Substitutions in a minibinder against a bacterial CinA-like protein

The target is a bacterial CinA-like protein, with this sequence: MNTAPLKNPALSASSGDSGESIQALASLLKNRGLTISVAESCTGGLLASMLTELAGSSAYFVAGVVAYANPAKTAFLGVPPDLIERNGAVSAEVAAAMAEGILRKTGSDLALSITGIAGPDGGTTEKPVGTVYLGLADCNGSSAKLLQLSGSRNNIRILSATSAMEWAIHHLATAPNKLKR

Our starting binder: RRRDEPLEVLRARRLPDPDVDDPDRYVLIISVRIGDRAGAGVAAVVNGRARLVSLDDEQEVEVDDDRVRLRYAD

A model of the two together, with the target as the first chain:
């Protein structure tokens, strides 16, 4: 049947949308000849795993770095140590710097980053468990997005990676001519 | 690509993304089957008009209230 109902955009914590988001982002990247790289902390490589799930992912996926410890963010991604000291590793500033770092290191057209507190421990009053920053970078600059997620450690990790992919989809869909060429 | 392959829309959903100035601007993910292949399309929607941005020029997407349709372009 060539029609379907348009679903409400409200998210449920148990949504199985990751497979759909993987296919959608891969389709956009392949059709436009764009490449992507990722820098992960709390997701531990899950975003890279999702992006490489489909056969042929080498057409768009260049590299992933897991920079779990703060010194690794500096060593592998060039995040300034004083930026981490001033803002903490879970911050808009560090998320943007991680995305900028992997973009610069790889020469990809697009970069995503994730840093956050997946729990069950490690939260504070100011940054509770479920606090996650996404970074996105391209040739026009970088930005960060704050998520306040709920659920188990695994749910927070999955939602972080899925949300990063959905942000990339939205970014590419709304400004398709700004990145390539 | 073959234009004689069946087109099926399996699922369509709007991405959660605030547009505080114009709520009629959004992005769709569309799960599709083309022949025996499963895939996903992406469309940008502005004021009820949809533009497919991820599949090739052989398909078009239409949005009508609460339904999404995929068809081969003329």
């Amino acid at each position: 049947m060539n029609t379907a109902p348009l679903k409400n955009p409200a998210l449920s914590a148990s949504s199985g949308d990751s497979g759909e988001s993987i296919q959608a982002l891969a389709s956009l990247l392949k059709n436009r000849g764009l490449t992507i790289s990722v820098a992960e902390s709390c997701t531990g490589g899950l975003l890279a795993s999702m992006l490489t799930e489909l056969a042929g992912s080498s057409a768009y996926f260049v590299a992933g770095v897991v920079a779990y410890a703060n010194p690794a963010k500096t060593a592998f991604l060039g995040v300034p140590p004083d930026l981490i000291e001033r803002n903490g590793a879970v911050s808009a500033e560090v998320a943007a710097a991680m995305a900028e770092g992997i973009l610069r290191k790889t020469g990809s057209d697009l970069a995503l980053s994730i840093t956050g507190i997946a729990g069950p421990d490690g939260g504070t009053t100011e940054k509770p468990v479920g606090t996650v920053y996404l970074g996105l970078a391209d040739c026009n600059g970088s930005s960060a997005k704050l998520l306040q997620l709920s659920g188990s450690r695994n749910n927070i990790r999955i939602l972080s990676a899925t949300s990063a992919m959905e942000w990339a989809i939205h970014h590419l869909a709304t400004a398709p001519n700004k990145l390539k060429r | 690509r073959r234009r004689d392959e069946p087109l099926e829309v399996l699922r369509a959903r709007r991405l959660p993304d605030p547009d505080v100035d114009d709520p009629d601007r959004y992005v769709l993910i569309i799960s599709v089957r083309i022949g025996d292949r499963a895939g996903a399309g992406v469309a940008a929607v502005v004021n009820g008009r949809a533009r497919l941005v991820s599949l090739d020029d052989e398909q078009e997407v239409e949005v009508d209230d609460d339904r999404v349709r995929l068809r081969y372009a003329d």

Every structure and every statement about binding here comes from prediction, not measurement.

1. We begin with L to I at position 10 and A to H at position 40. This form of the binder is predicted to grip the target less tightly. The binder's A40 rests against target Q23 and A24, with a backbone hydrogen bond to S27. Histidine keeps only Q23, and the binder shifts. The ring may be too bulky for this helix face, although position 10 also loses a faint contact.

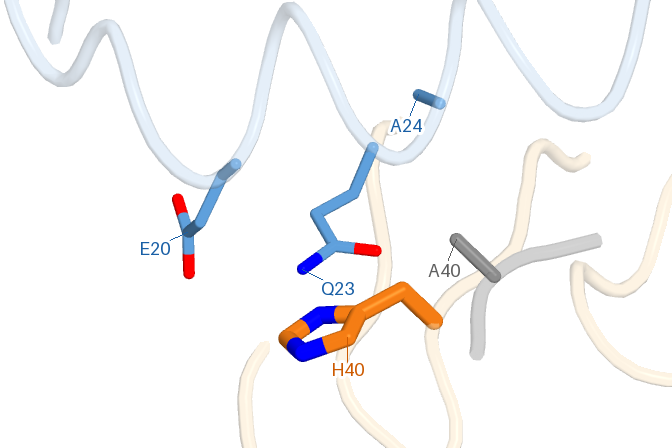
A to H at position 40 beside target E20, Q23 and A24, with the old side chain gray, the new one orange and target residues blue. Here and below, any dashes link polar atoms that lie close in one sampled model; only those that persist from model to model count as bonds in the text.

2. Next come I to L at position 29, S to V at 54, R to N at 67 and R to E at 69. Relative to the starting design, these are predicted to disfavor complex formation. Leucine keeps target E20 but loses A24, and the other three positions let go entirely, giving up hydrogen bonds to target S27 and T3. The binder moves, and we cannot single out a cause.

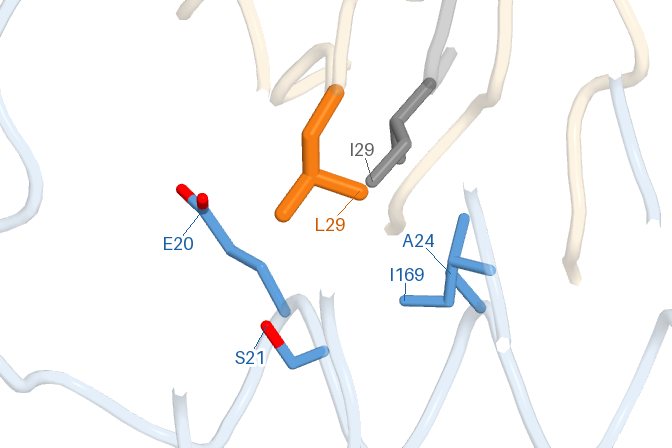
I to L at position 29, with target E20, S21, A24 and I169.

3. Bearing R to M at position 14, S to Y at 31, D to M at 66 and R to Y at 69, the binder is expected to bind far less strongly. No reliable placement emerges, so we can only speculate. The binder's small S31 hydrogen-bonds to target E20, and tyrosine may not fit there.

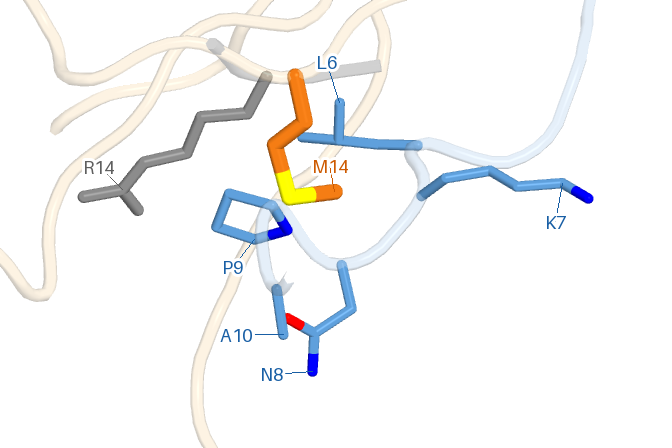
R to M at position 14, overlaid on the earlier pose, with target L6 through A10.

4. Now G to S at position 39, alone: essentially no change in predicted affinity. Either residue only grazes target Q23, so this position seems peripheral. We keep the starting design.

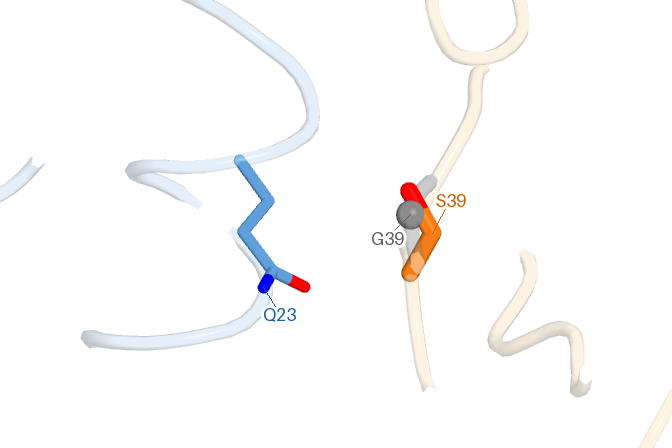
G to S at position 39, beside target Q23.

5. With Y to I at position 26, the modelled grip is looser. The tyrosine brushes target L6, and isoleucine makes no lasting contact. The binder's I29 and V53 also lose target E20 and A173 respectively, so the ring may help hold the binding surface in shape.

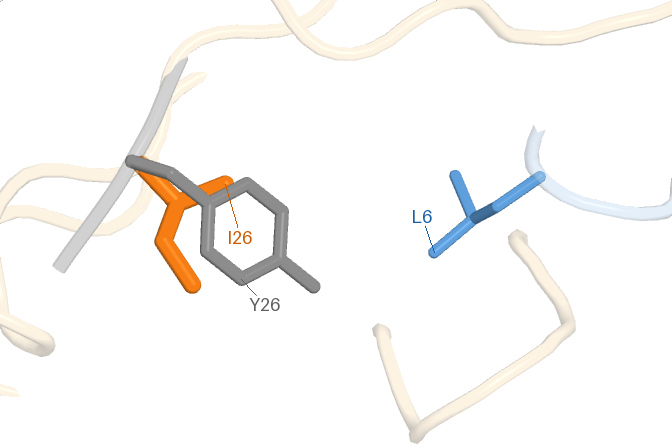
Y to I at position 26, beside target L6.

6. This mutant has V to I at position 9, G to D at 39, R to N at 67 and R to F at 69. Together they are predicted to disfavor the complex. The binder's V9 pairs its backbone with target M1 and lies along N2 to A4, whereas isoleucine meets L6. Positions 67 and 69 also slide along the target's N-terminal strand, suggesting that the pairing slips out of register.

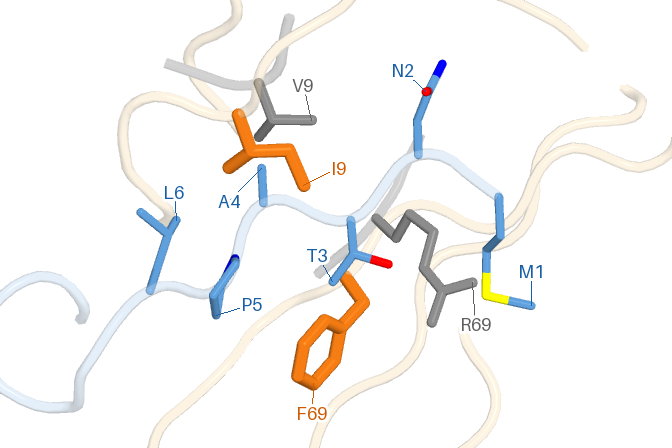
V to I at position 9 and R to F at 69, along target M1 through L6.

7. Carrying G to S at position 39 and D to G at 66, the binder is predicted to bind more strongly. The serine was neutral alone, which points to the glycine or the combination. Position 66 keeps its backbone hydrogen bond to target L6, and glycine's flexibility may ease that loop. The binder's P16 and P18 gain contacts with target P9 and H170 respectively. This becomes the best design so far.

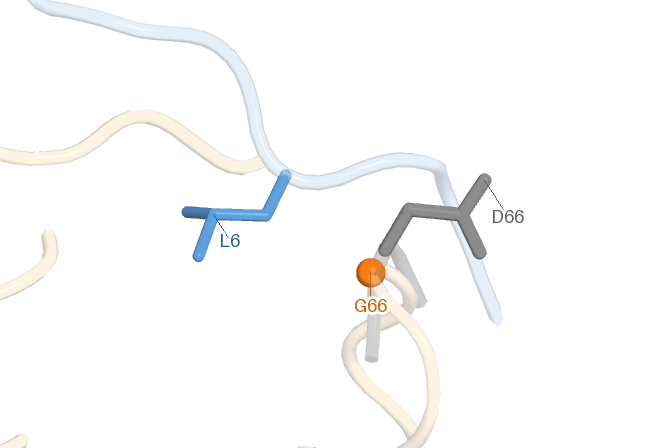
D to G at position 66, beside target L6.

8. For P to E at position 16, computed affinity is about unchanged. Glutamate lies against target P9 as proline did, so that contact seems not to need a ring. We leave this substitution aside.

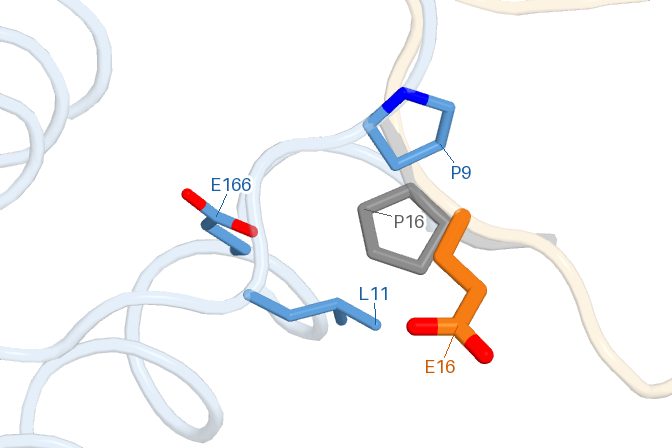
P to E at position 16, with target P9, L11 and E166.

9. The mutant with R to S at position 69 is predicted to grip about as tightly as the best design so far. Arginine only skims target N2 and T3 in that design, and serine sits against T3. The long, charged side chain appears dispensable, but we do not adopt the change.

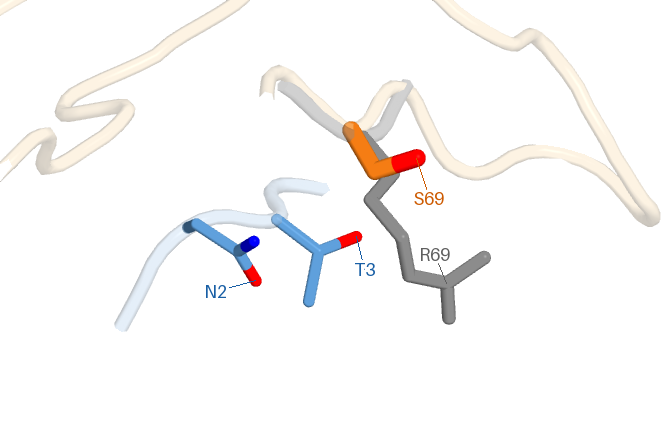
R to S at position 69, with target N2 and T3.

10. Now take P to E at position 16, A to G at 50, V to R at 53 and S to V at 54. In the prediction, these favor complex formation. Position 53 trades target A173 for N31, where it makes both contact and a backbone hydrogen bond. Position 54 gives up its hydrogen bonds to target S27 and N31, while the binder's A40 regains one to S27. Position 50 stays out of contact. The arginine is a plausible contributor, but is not isolated. We carry all four forward.

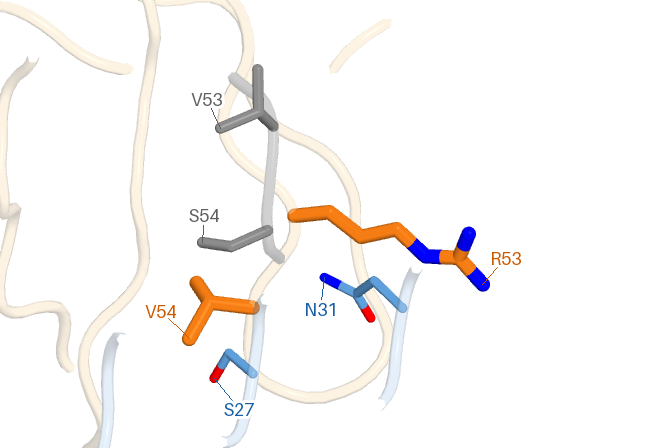
V to R at position 53 and S to V at 54, with target S27 and N31 and the old binder overlaid on the new pose.

11. With E to A at position 8, A to I at 12, A to Q at 40 and R to E at 67, the binder is expected to bind much less strongly. Glutamine preserves the contacts of position 40. However, the binder's positions 12 and 14 lose their backbone hydrogen bonds to target K7, and 67 loses its bond to T3. The trouble probably lies along the target's N-terminal segment.

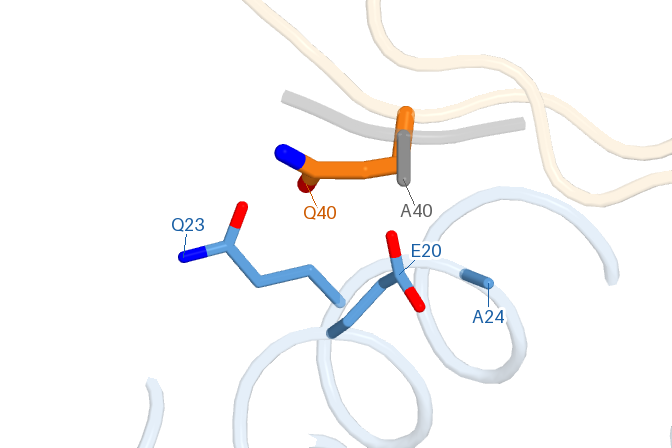
A to Q at position 40, with target E20, Q23 and A24.

12. Next, D to Q at position 17, I to N at 29, V to M at 63 and R to F at 69: a large loss in predicted affinity. The binder cannot be placed with any certainty. Its I29 had covered target E20 and A24, and its D17 had met H170. A polar asparagine may suit that covered patch poorly, but this is conjecture.

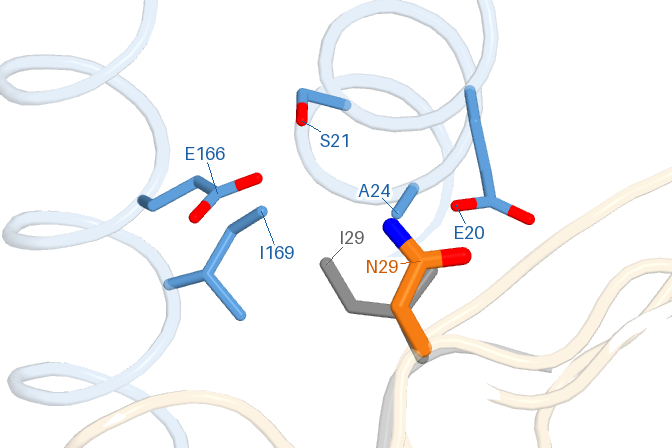
I to N at position 29, overlaid on the earlier pose, with target E20, S21, A24, E166 and I169.

13. Here we have L to R at position 7, A to V at 12, V to I at 27 and L to G at 70. The modelled grip is far looser. I27 adds target T174 to its contacts with H170 and A173. But the binder shifts, and its positions 9, 12 and 70 lose backbone bonds to target M1, K7 and N2 respectively. Glycine, a poor strand former, may help undo that pairing.

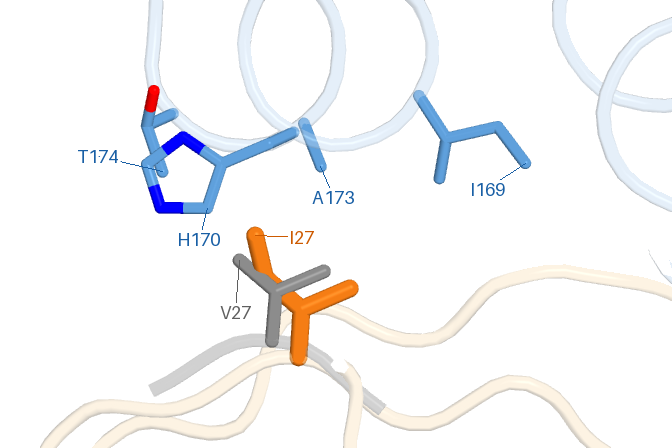
V to I at position 27, with target I169, H170, A173 and T174.

14. This mutant restores starting residues: E to P at position 16, S to G at 39, G to A at 50 and R to V at 53. It is predicted to disfavor the complex strongly. Valine still touches target N31 but lacks the backbone hydrogen bond, and proline only grazes target P9. That fits a role for R53, though such modest changes hardly explain so large a drop.

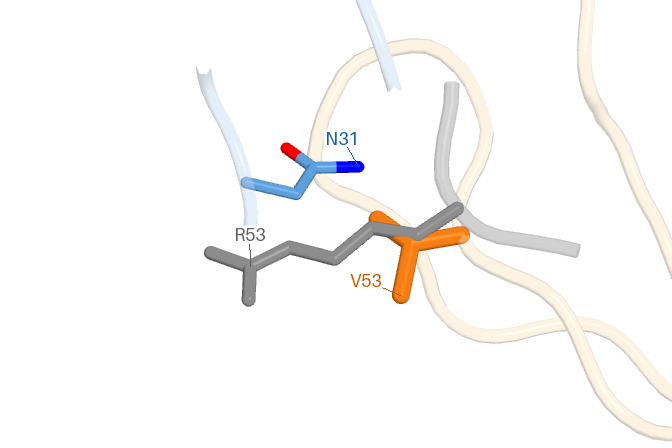
R to V at position 53, beside target N31.

15. Bearing L to D at position 7, E to Y at 8, A to F at 40 and R to H at 69, the binder is computed to bind far less strongly. There is no trustworthy complex to inspect. Phenylalanine could crowd target Q23 and A24, while the other substitutions all border the target's N-terminal strand.

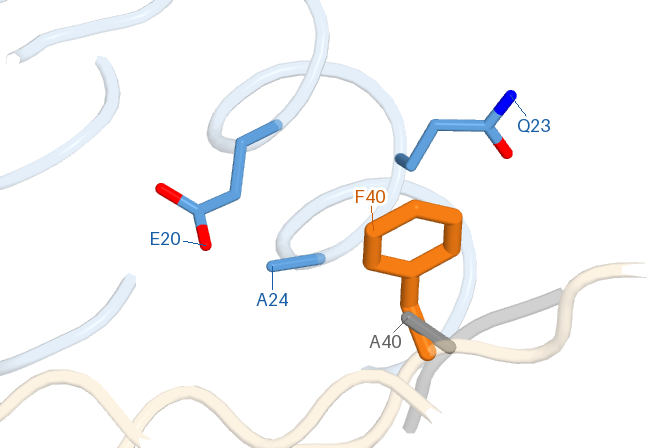
A to F at position 40, with target E20, Q23 and A24.

16. For E to D at position 60, we see a loss in predicted affinity. Neither residue holds a contact with the target, yet the binder's R53 loses its backbone hydrogen bond to target N31. The effect is presumably indirect.

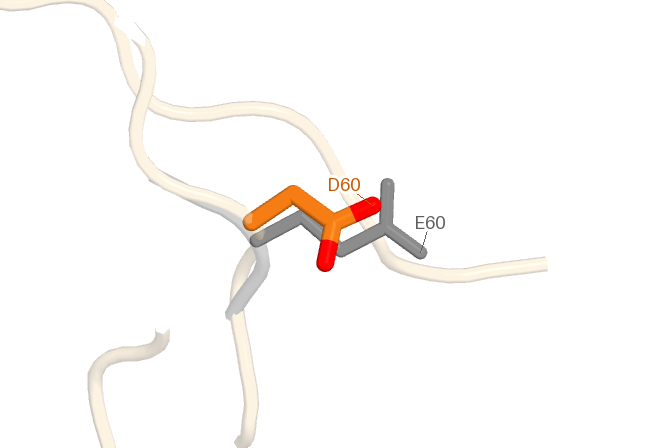
E to D at position 60, with no target residue close enough to draw.

17. The form with D to Y at position 57 is predicted to grip more tightly. Neither side chain engages the target, but the binder's R13 gains a salt bridge to target D17. Removing a negative charge might help near this acidic patch, though the contacts do not show how. We keep the tyrosine.

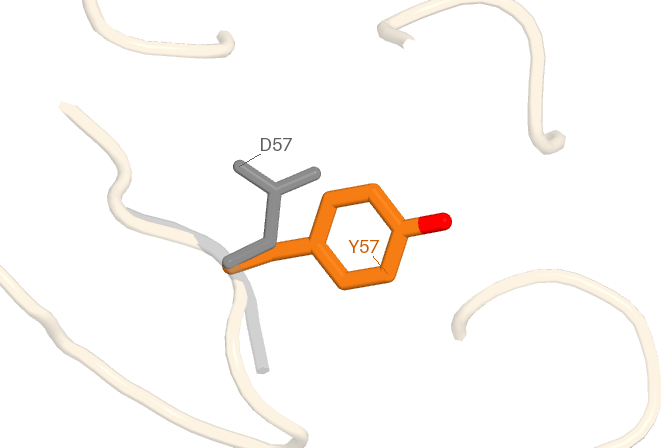
D to Y at position 57, with no target residue close enough to draw.

That mutant, which builds on mutants 7 and 10, is the best overall, and is predicted to bind far better than the start: RRRDEPLEVLRARRLEDPDVDDPDRYVLIISVRIGDRASAGVAAVVNGRGRLRVLDYEQEVEVDDGRVRLRYAD

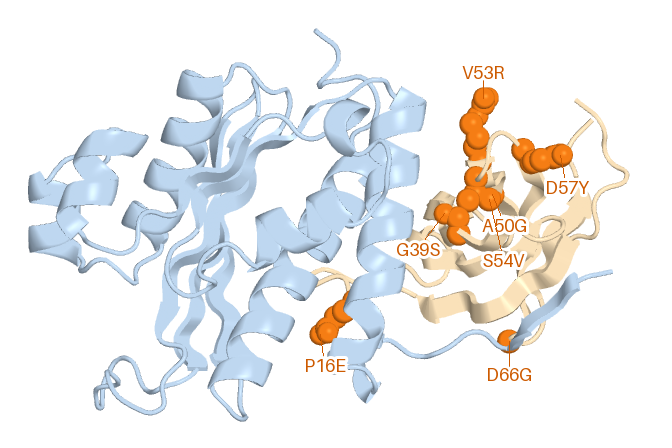
The final complex, with the target pale blue, the binder pale orange and side chains that differ from the start as orange spheres.

So what does this target want? The predictions favor a binder that pairs backbone to backbone with its N-terminal segment, using positions 12 and 14 for target K7, and 66, 68 and 70 for L6, A4 and N2. The best design has alanine at 12, glycine at 66 and arginine at 67, while 69 tolerates serine.

On the helices, the favored design offers R11 and R13 to the target's acidic D17 and E20, with R13 also reaching E166. A small polar S31 bonds to target E20, and the binder's D17 to H170. Its hydrophobic L15, V27, I29 and V42 cover the surface around target A24, L28, I169, H170 and A173. Alanine at 40 sits against target Q23 and A24, and arginine at 53 meets N31.

The predictions argue against disturbing the strand pairing, replacing the binder's Y26 with isoleucine, or shortening its E60. They also caution against bulk at 31 or 40 and polarity at 29, though those substitutions only ever came with others.